# Substitutions in a minibinder against a Clostridium 5'-3'-deoxyribonucleotidase

Target, the Clostridium 5'-3'-deoxyribonucleotidase: MRIAIDMDEVIADFSEKDLRTFNKLFNKEVTQEEVGNGYVTQKYPEYEDAMVFIRNNADFFRDMKVMPDSKRVIERLAKKHEIFIVTAAMHFSNSIHGKIDWLKSNFPFIDQKHYVFCGDKSIINTDYLIDDSLENLRVFSGKGLLFSAYHNLDKDYDYIRVNNWLEVEAYFEEKGLI

Starting binder: SSRRLEELEAEKMEEFWEIVDDFFDEHDPDAGGEPATDEDWEDFDKELAEFLAEAKAEIKEVEEEEEKQ

The two are predicted to dock like this:
């Protein structure tokens, strides 16, 4: 089967990098608990314009933390399935080189031909999509898995939810696909 | 939407990072800089806020000009 996997908030801890960078640049000590379900700029909207500039930088993406267990589980899936990393970069066009560097460093077993940079995931016709974005899942024609992220914890959405890569692994084991 | 707008945004991006890099180079103890004081941080916040307000206004002006054309 073919499996599309989003990058930010799914295999890369975008929220951690976003908050860490905010705290460093603005001399703050804000915790994710203080932010709640969302990004730091929802609590500090006066910094939204600054964070747009910050995120549109390749270096921002080069040192994001890898989501726990993602490497192991994706490598296990890759033994039986074709893995594609599908990420939007259209709003942060300067991020593309940083995302490529990050993927090569952390997921070297994924062929670079399987990196897909697109803004509209409705053209993705894989069997599965693992994504934190409700908009991307809404337009996906295959089987979508909602990966938990702070911005989608506000309610129960009508998708199969996975909270971490251990739950992704359990899902594919239950289906007899690994 | 245009090459002009994209060039302006890229220019403002470069200027933003120059302000940030200059501050952290000046105050990086590992590079021989002096630790930033509370006043240094306040000045940095003010400089960034002023830059961003001006950059946003410039971008908005170009956007409005291009919408009229």
């Amino acid at each position: 089967m073919r499996i599309a996997i989003d990058m930010d908030e799914v295999i890369a801890d975008f929220s951690e990098k976003d908050l860490r960078t905010f705290n460093k640049l603005f001399n703050k000590e804000v915790t994710q608990e203080e932010v709640g379900n969302g990004y730091v700029t929802q609590k500090y909207p006066e910094y939204e314009d600054a964070m747009v500039f910050i995120r549109n930088n390749a270096d921002f993406f080069r040192d994001m933390k890898v989501m726990p267990d993602s490497k192991r589980v994706i490598e296990r899936l890759a033994k039986k399935h074709e893995i594609f990393i599908v990420t939007a970069a259209m709003h942060f066009s300067n991020s593309i080189h940083g995302k490529i560097d990050w993927l090569k460093s952390n997921f070297p077993f994924i062929d670079q031909k399987h990196y897909v940079f697109c803004g509209d995931k409705s053209i993705i016709n894989t069997d599965y999509l693992i994504d934190d974005s409700l908009e991307n899942l809404r337009v996906f024609s295959g089987k979508g898995l909602l990966f938990s992220a702070y911005h989608n914890l506000d309610k129960d959405y009508d998708y199969i939810r996975v909270n971490n890569w251990l739950e992704v692994e359990a899902y594919f084991e239950e289906k007899g696909l690994i | 939407s245009s090459r002009r707008l994209e060039e302006l945004e890229a220019e403002k991006m470069e200027e933003f990072w120059e302000i940030v890099d200059d501050f952290f180079d000046e105050h990086d103890p590992d590079a021989g800089g002096e630790p930033a004081t509370d006043e240094d941080w306040e000045d940095f916040d003010k400089e960034l806020a002023e830059f961003l307000a001006e950059a946003k206004a410039e971008i908005k002006e170009v956007e409005e000009e291009e919408e009229k054309q």

Every structure and binding outcome here is a computed prediction, not an experimental measurement.

## Mutant 1

Problem: Binder M13 packs against target F53 and N56, while binder L48 grazes target F26. What does M13A/L48E do?

Solution: The mutant is a poorer predicted binder than the starting design, with no reliable pose. Both substitutions remove hydrophobic surface, so either could be responsible.

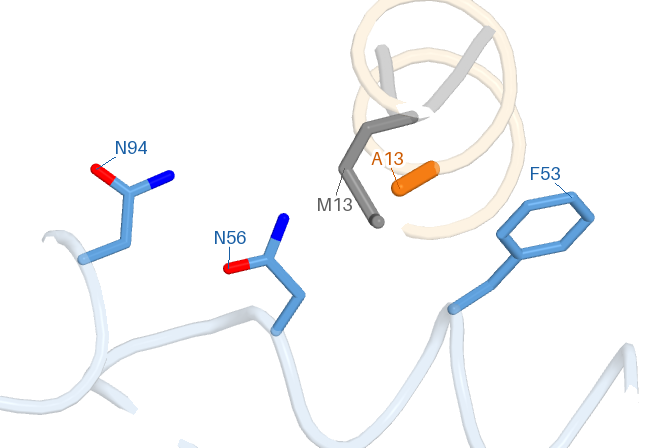
M13A near target F53, N56 and N94, with the old side chain gray, the new one orange and target residues blue. In every panel, a dashed line is a polar contact in that particular model; only those that persist from model to model count as bonds in the text.

## Mutant 2

Problem: Binder F16 rests on target A50, F53 and I54, and binder F24 on target K24 and L25. How does F16V/F24L fare?

Solution: It is predicted to be deleterious, and its placement is uncertain. The smaller side chains may cover these patches less fully than the rings.

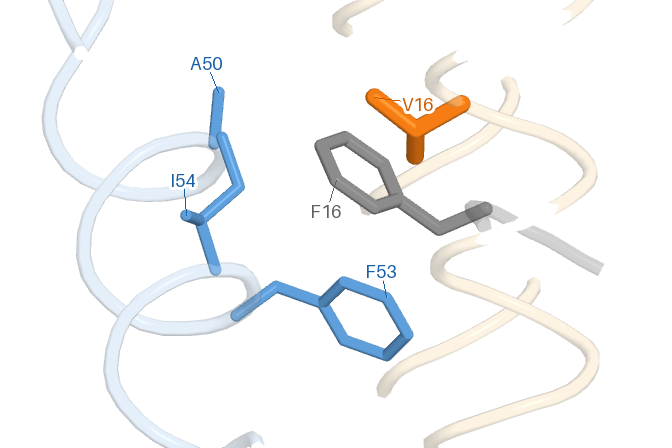
F16V near target A50, F53 and I54.

## Mutant 3

Problem: Binder K12 lies against target F53, and binder W17 against target I54 and N57. What follows from K12F/W17Y?

Solution: By the model, binding is less likely, and no convincing pose emerges. Tyrosine may cover less than tryptophan, or phenylalanine may fit poorly in lysine's place.

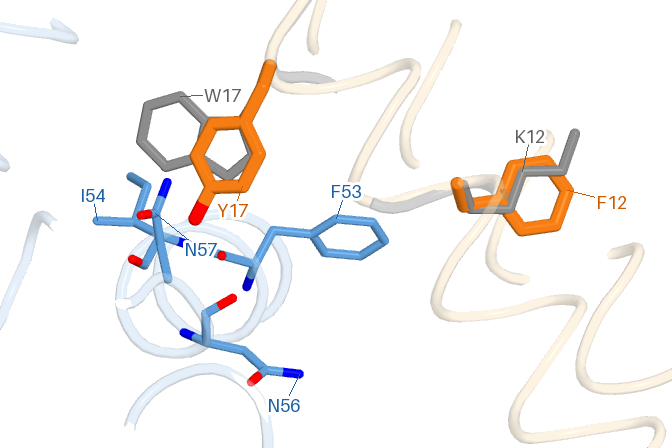
K12F/W17Y overlaid on the earlier pose, with target F53, I54, N56 and N57.

## Mutant 4

Problem: Binder M13 contacts target F53 and N56, and binder L48 brushes target F26. What about M13P/L48E?

Solution: This is a poorer predicted binder, without a dependable pose. Proline can disrupt helices, but as in mutant 1, losing methionine or introducing glutamate might suffice.

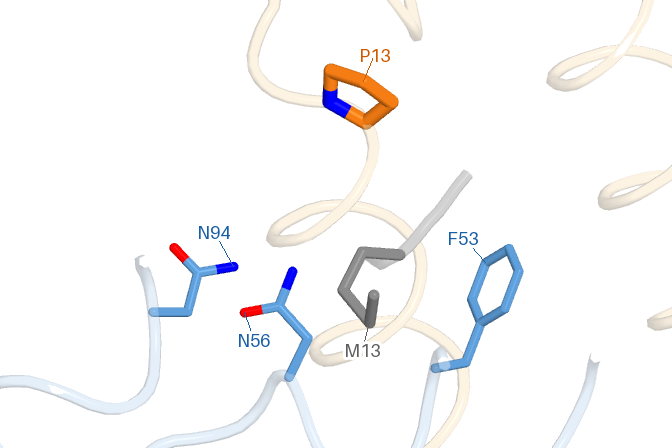
M13P overlaid on the earlier pose, with target F53, N56 and N94.

## Mutant 5

Problem: Binder L52 packs against target A50 and F53, while binder K56 touches target D49 and forms a salt bridge with it. What does L52V/K56Y do?

Solution: The pair is predicted to be deleterious, leaving the pose unresolved. Tyrosine cannot form the salt bridge and valine suits helices less well, so either may contribute.

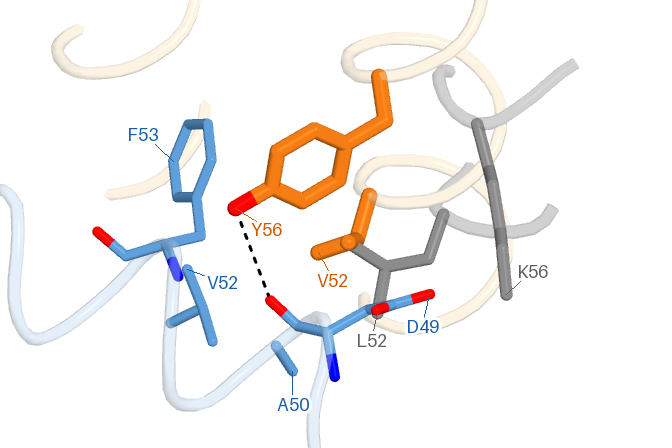
L52V/K56Y near target D49, A50, V52 and F53.

## Mutant 6

Problem: Binder V20 skims target L25, and binder K56 pairs with target D49. How does V20S/K56R compare?

Solution: The model finds it less likely to bind and cannot place it reliably. Arginine keeps the charge, so its shape or serine's polarity may be the difficulty.

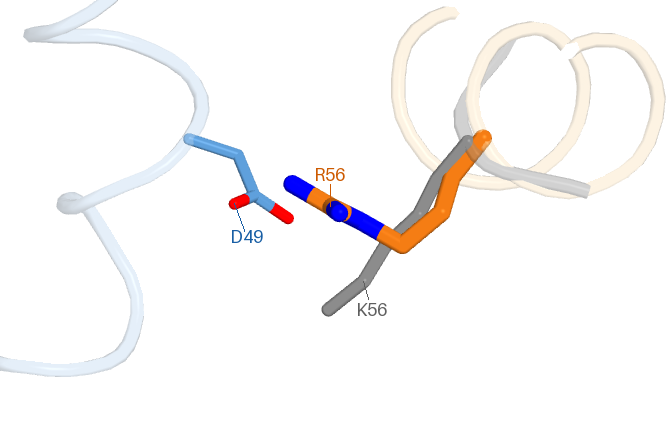
K56R overlaid on the earlier pose, with target D49.

## Mutant 7

Problem: In the binder's second helix, L52 meets target A50 and F53. What is the effect of L52F?

Solution: The mutant is a better predicted binder and becomes the running best. Binder F52 keeps both contacts and adds target D49, probably because the ring spans more surface.

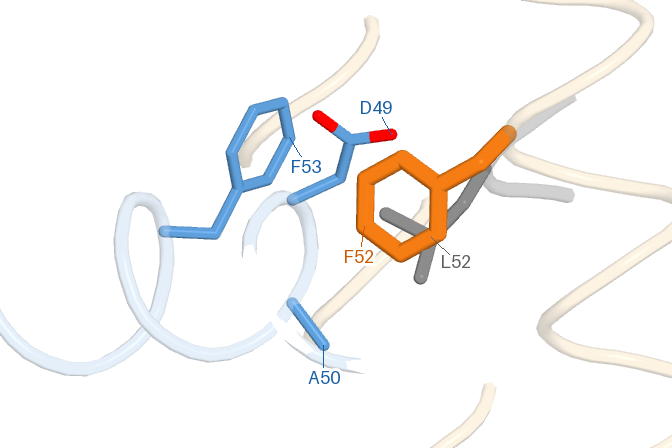
L52F near target D49, A50 and F53.

## Mutant 8

Problem: Binder F51 only brushes target F53. What happens when the running best receives F51L?

Solution: The substitution is predicted to be strongly deleterious, with no trustworthy pose. So light a contact does not explain this; the ring may support the binder's own fold.

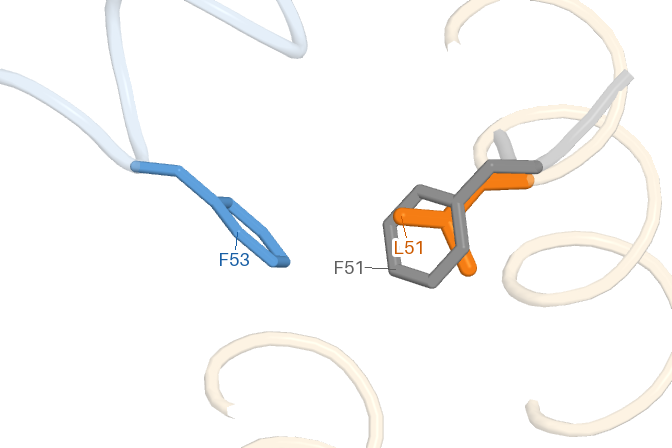
F51L overlaid on the earlier pose, with target F53.

## Mutant 9

Problem: Binder K56 forms a salt bridge with target D49. What does K56N do?

Solution: It yields a poorer predicted binder. Binder N56 hydrogen-bonds to target D49, but this short, neutral side chain apparently replaces lysine incompletely.

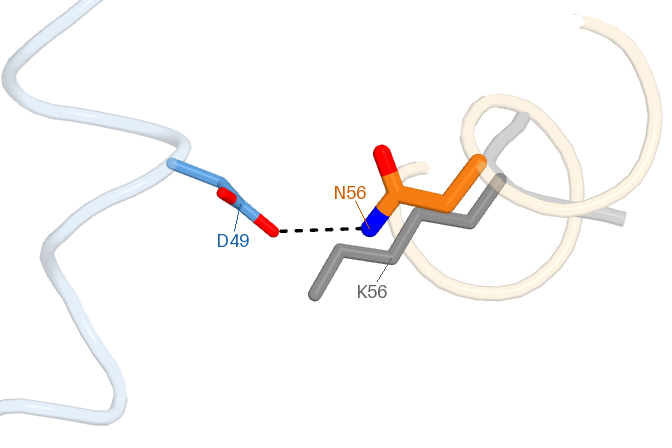
K56N beside target D49.

## Mutant 10

Problem: Binder E9 has no persistent target contact, while binder F52 covers target D49, A50 and F53. How does E9Q/F52A fare?

Solution: By the model, it is much less likely to bind. Binder Q9 makes no lasting contact, A52 keeps the ring's partners, and A55 gains target F53. These contacts do not explain the decline.

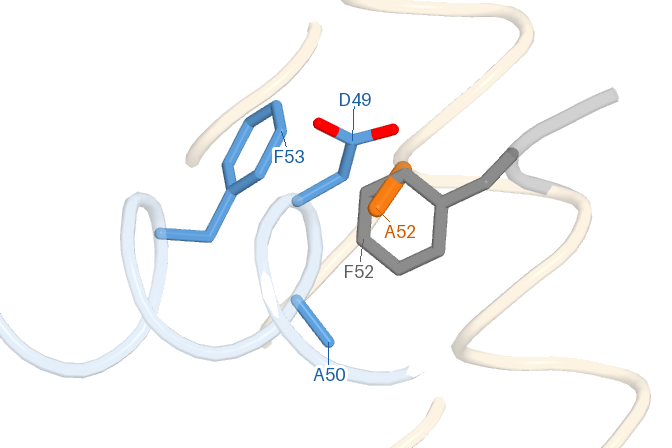
F52A near target D49, A50 and F53.

## Mutant 11

Problem: Binder F16 sits on target A50, F53 and I54, and binder F52 on target D49, A50 and F53. What follows from F16Y/F52Y?

Solution: A much poorer predicted binder results, with uncertain placement. Each ring gains a hydroxyl, and either might be costly to bury against this largely nonpolar patch.

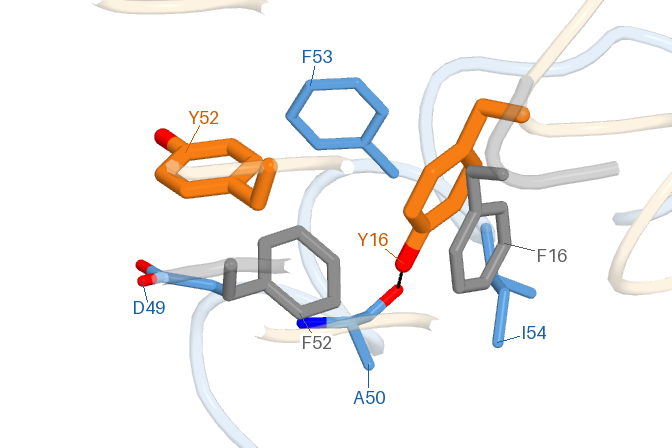
F16Y/F52Y near target D49, A50, F53 and I54.

## Mutant 12

Problem: Binder D45 hydrogen-bonds to target Y47. What is the effect of D45S?

Solution: It is predicted to be strongly deleterious. Binder S45 merely grazes target E46 and Y47, although binder F44 gains target F26. In this background, the new packing seemingly fails to repay the lost hydrogen bond.

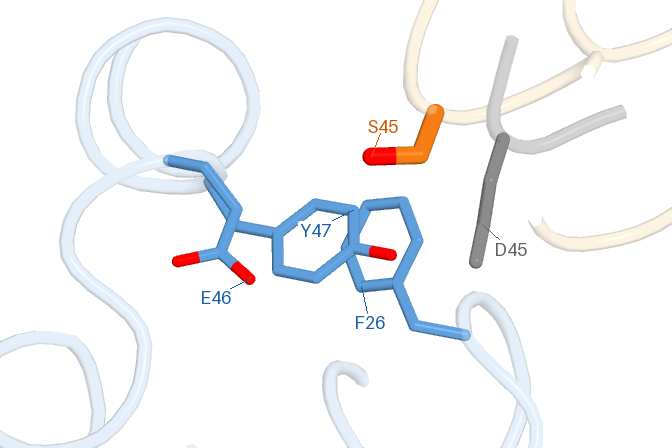
D45S near target F26, E46 and Y47.

## Mutant 13

Problem: Binder E9, in the first helix, has no regular partner on the target. What does E9Q do alone?

Solution: Binding is less likely, by the model. Glutamine also lacks a stable partner, so contacts offer no explanation. The decline is smaller than in mutant 10, suggesting that F52A contributes there too.

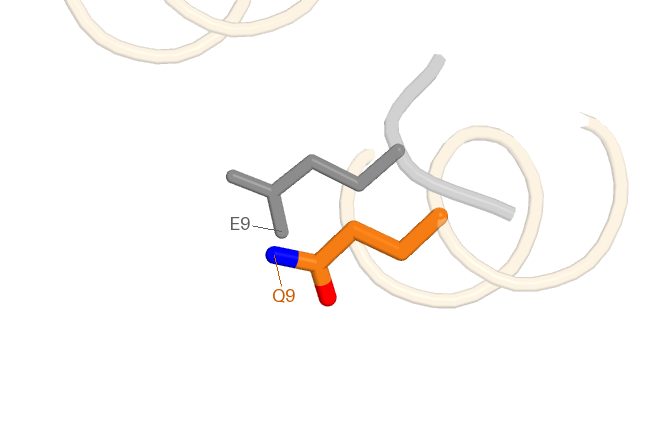
E9Q, with no target residue close enough to draw.

## Mutant 14

Problem: Binder V20 lightly touches target L25, and binder F52 packs against target D49, A50 and F53. How does V20Y/F52W compare?

Solution: It is a much poorer predicted binder and lacks a credible pose. Both side chains grow, and either could crowd the interface.

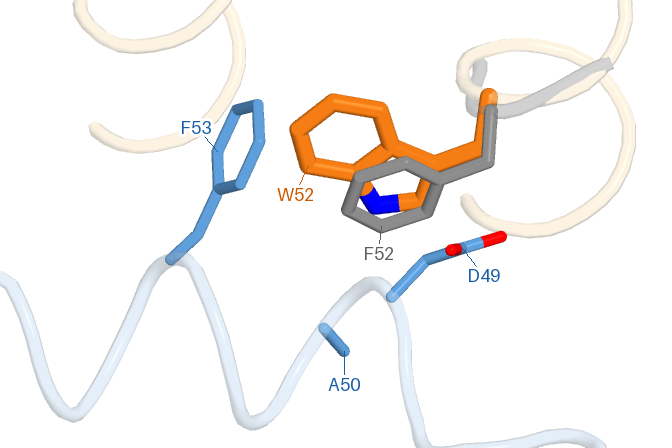
F52W overlaid on the earlier pose, with target D49, A50 and F53.

## Mutant 15

Problem: Binder D45 hydrogen-bonds to target Y47, and binder F52 lies on target D49, A50 and F53. What does D45S/F52A do?

Solution: The pair is predicted to be strongly beneficial and becomes the running best. Binder S45 packs against target F26 and Y47, A52 retains the ring's partners, and binder V20, F44 and L48 now pack against target L25.

D45S alone and F52A with E9Q both give much poorer predictions, so the gain appears to need the combination. Two small side chains may together let the second helix settle closer to the target.

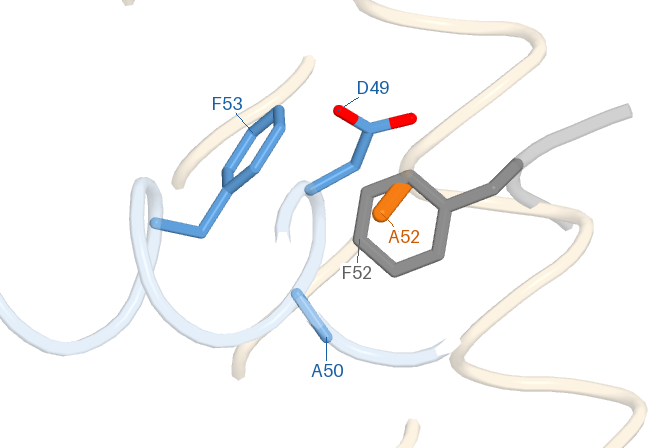
F52A near target D49, A50 and F53.

## Mutant 16

Problem: In the running best, binder S45 contacts target F26 and Y47. What follows from S45Y?

Solution: The model rates it much less likely to bind. Tyrosine keeps both partners, but binder W41 loses target F26 and binder L48 loses target A50. The bulky ring may wedge the helix away.

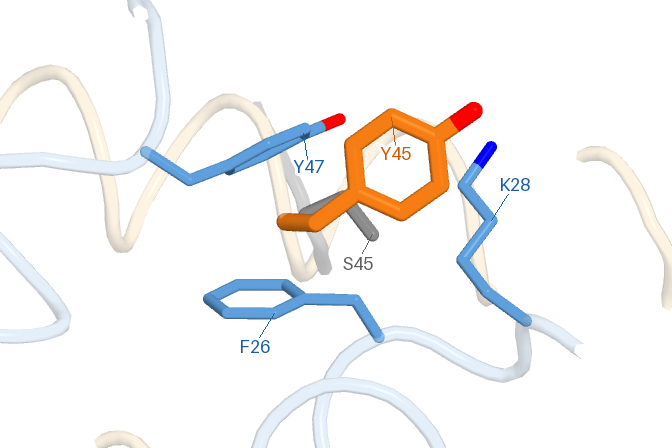
S45Y near target F26, K28 and Y47.

## Mutant 17

Problem: Binder F16 packs against target A50, F53 and I54, and binder A55 against target F53. How does F16Y/A55E fare?

Solution: It is predicted to be strongly deleterious, and no pose is well supported. Both substitutions bring polar groups to a hydrophobic patch, and either could be costly.

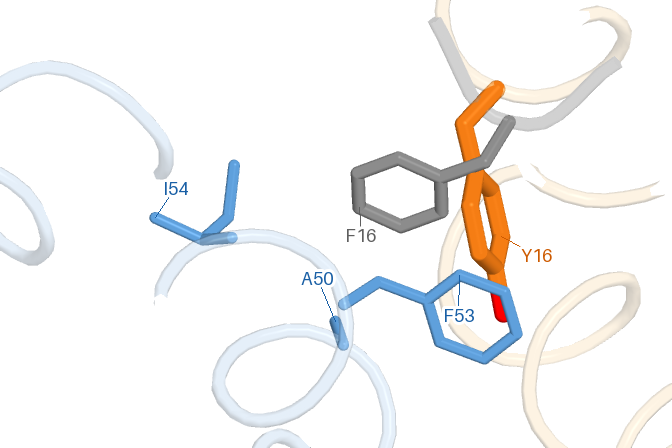
F16Y overlaid on the earlier pose, with target A50, F53 and I54.

## Mutant 18

Problem: Binder K56 still forms its salt bridge with target D49. What is the effect of K56H?

Solution: The substitution is predicted to be roughly neutral, and the running best keeps lysine. Histidine both hydrogen-bonds to and packs against target D49. That packing, absent with asparagine in the earlier background, may offset the lost salt bridge.

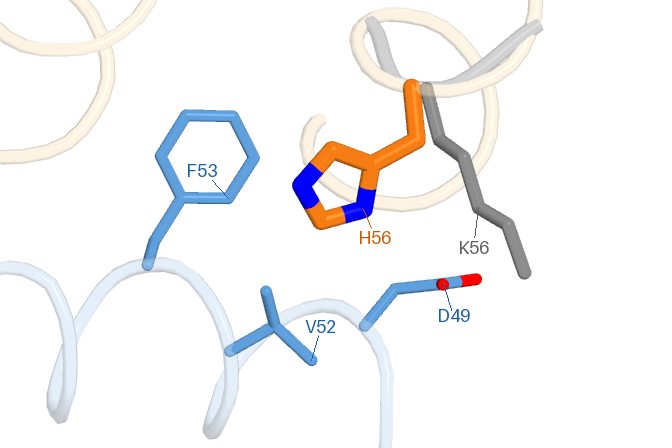
K56H near target D49, V52 and F53.

## What this target wants from a binder

The best design overall is mutant 15, which is D45S/L52A relative to the start. It is a much better predicted binder than the starting design, and its interface is modelled with confidence.

Final binder: SSRRLEELEAEKMEEFWEIVDDFFDEHDPDAGGEPATDEDWEDFSKELAEFAAEAKAEIKEVEEEEEKQ

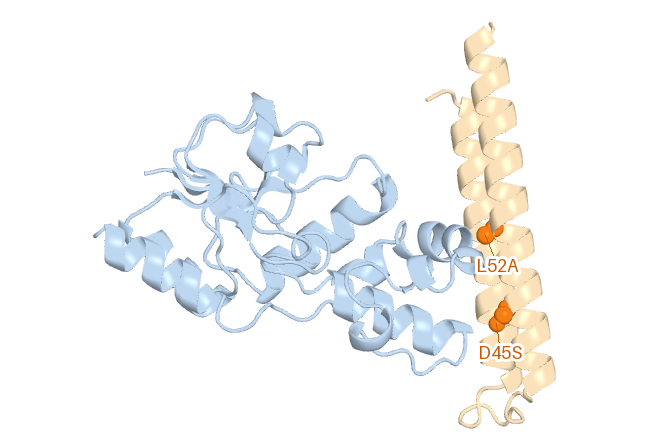
The final complex, with the target pale blue, the binder pale orange and side chains that differ from the start as orange spheres.

The predictions favor largely nonpolar coverage of two target patches. Around target A50, F53 and I54, the binder supplies K12, M13, F16, W17, A52 and A55. Around target L25, F26 and Y47, it supplies V20, F24, W41, F44, S45, L48 and A49. The large hydrophobic side chains look worth keeping, although most that were tested changed only in pairs.

At binder positions 45 and 52, the predictions favor serine and alanine together; with aspartate at 45, phenylalanine is preferred at 52. Binder position 56 suits a partner for target D49, either lysine or histidine. Binder E9 and F51 are also favored despite little or no target contact.

The predictions argue against tyrosine at binder position 45, asparagine at 56 and, less certainly, added polar groups against the hydrophobic patch around target F53.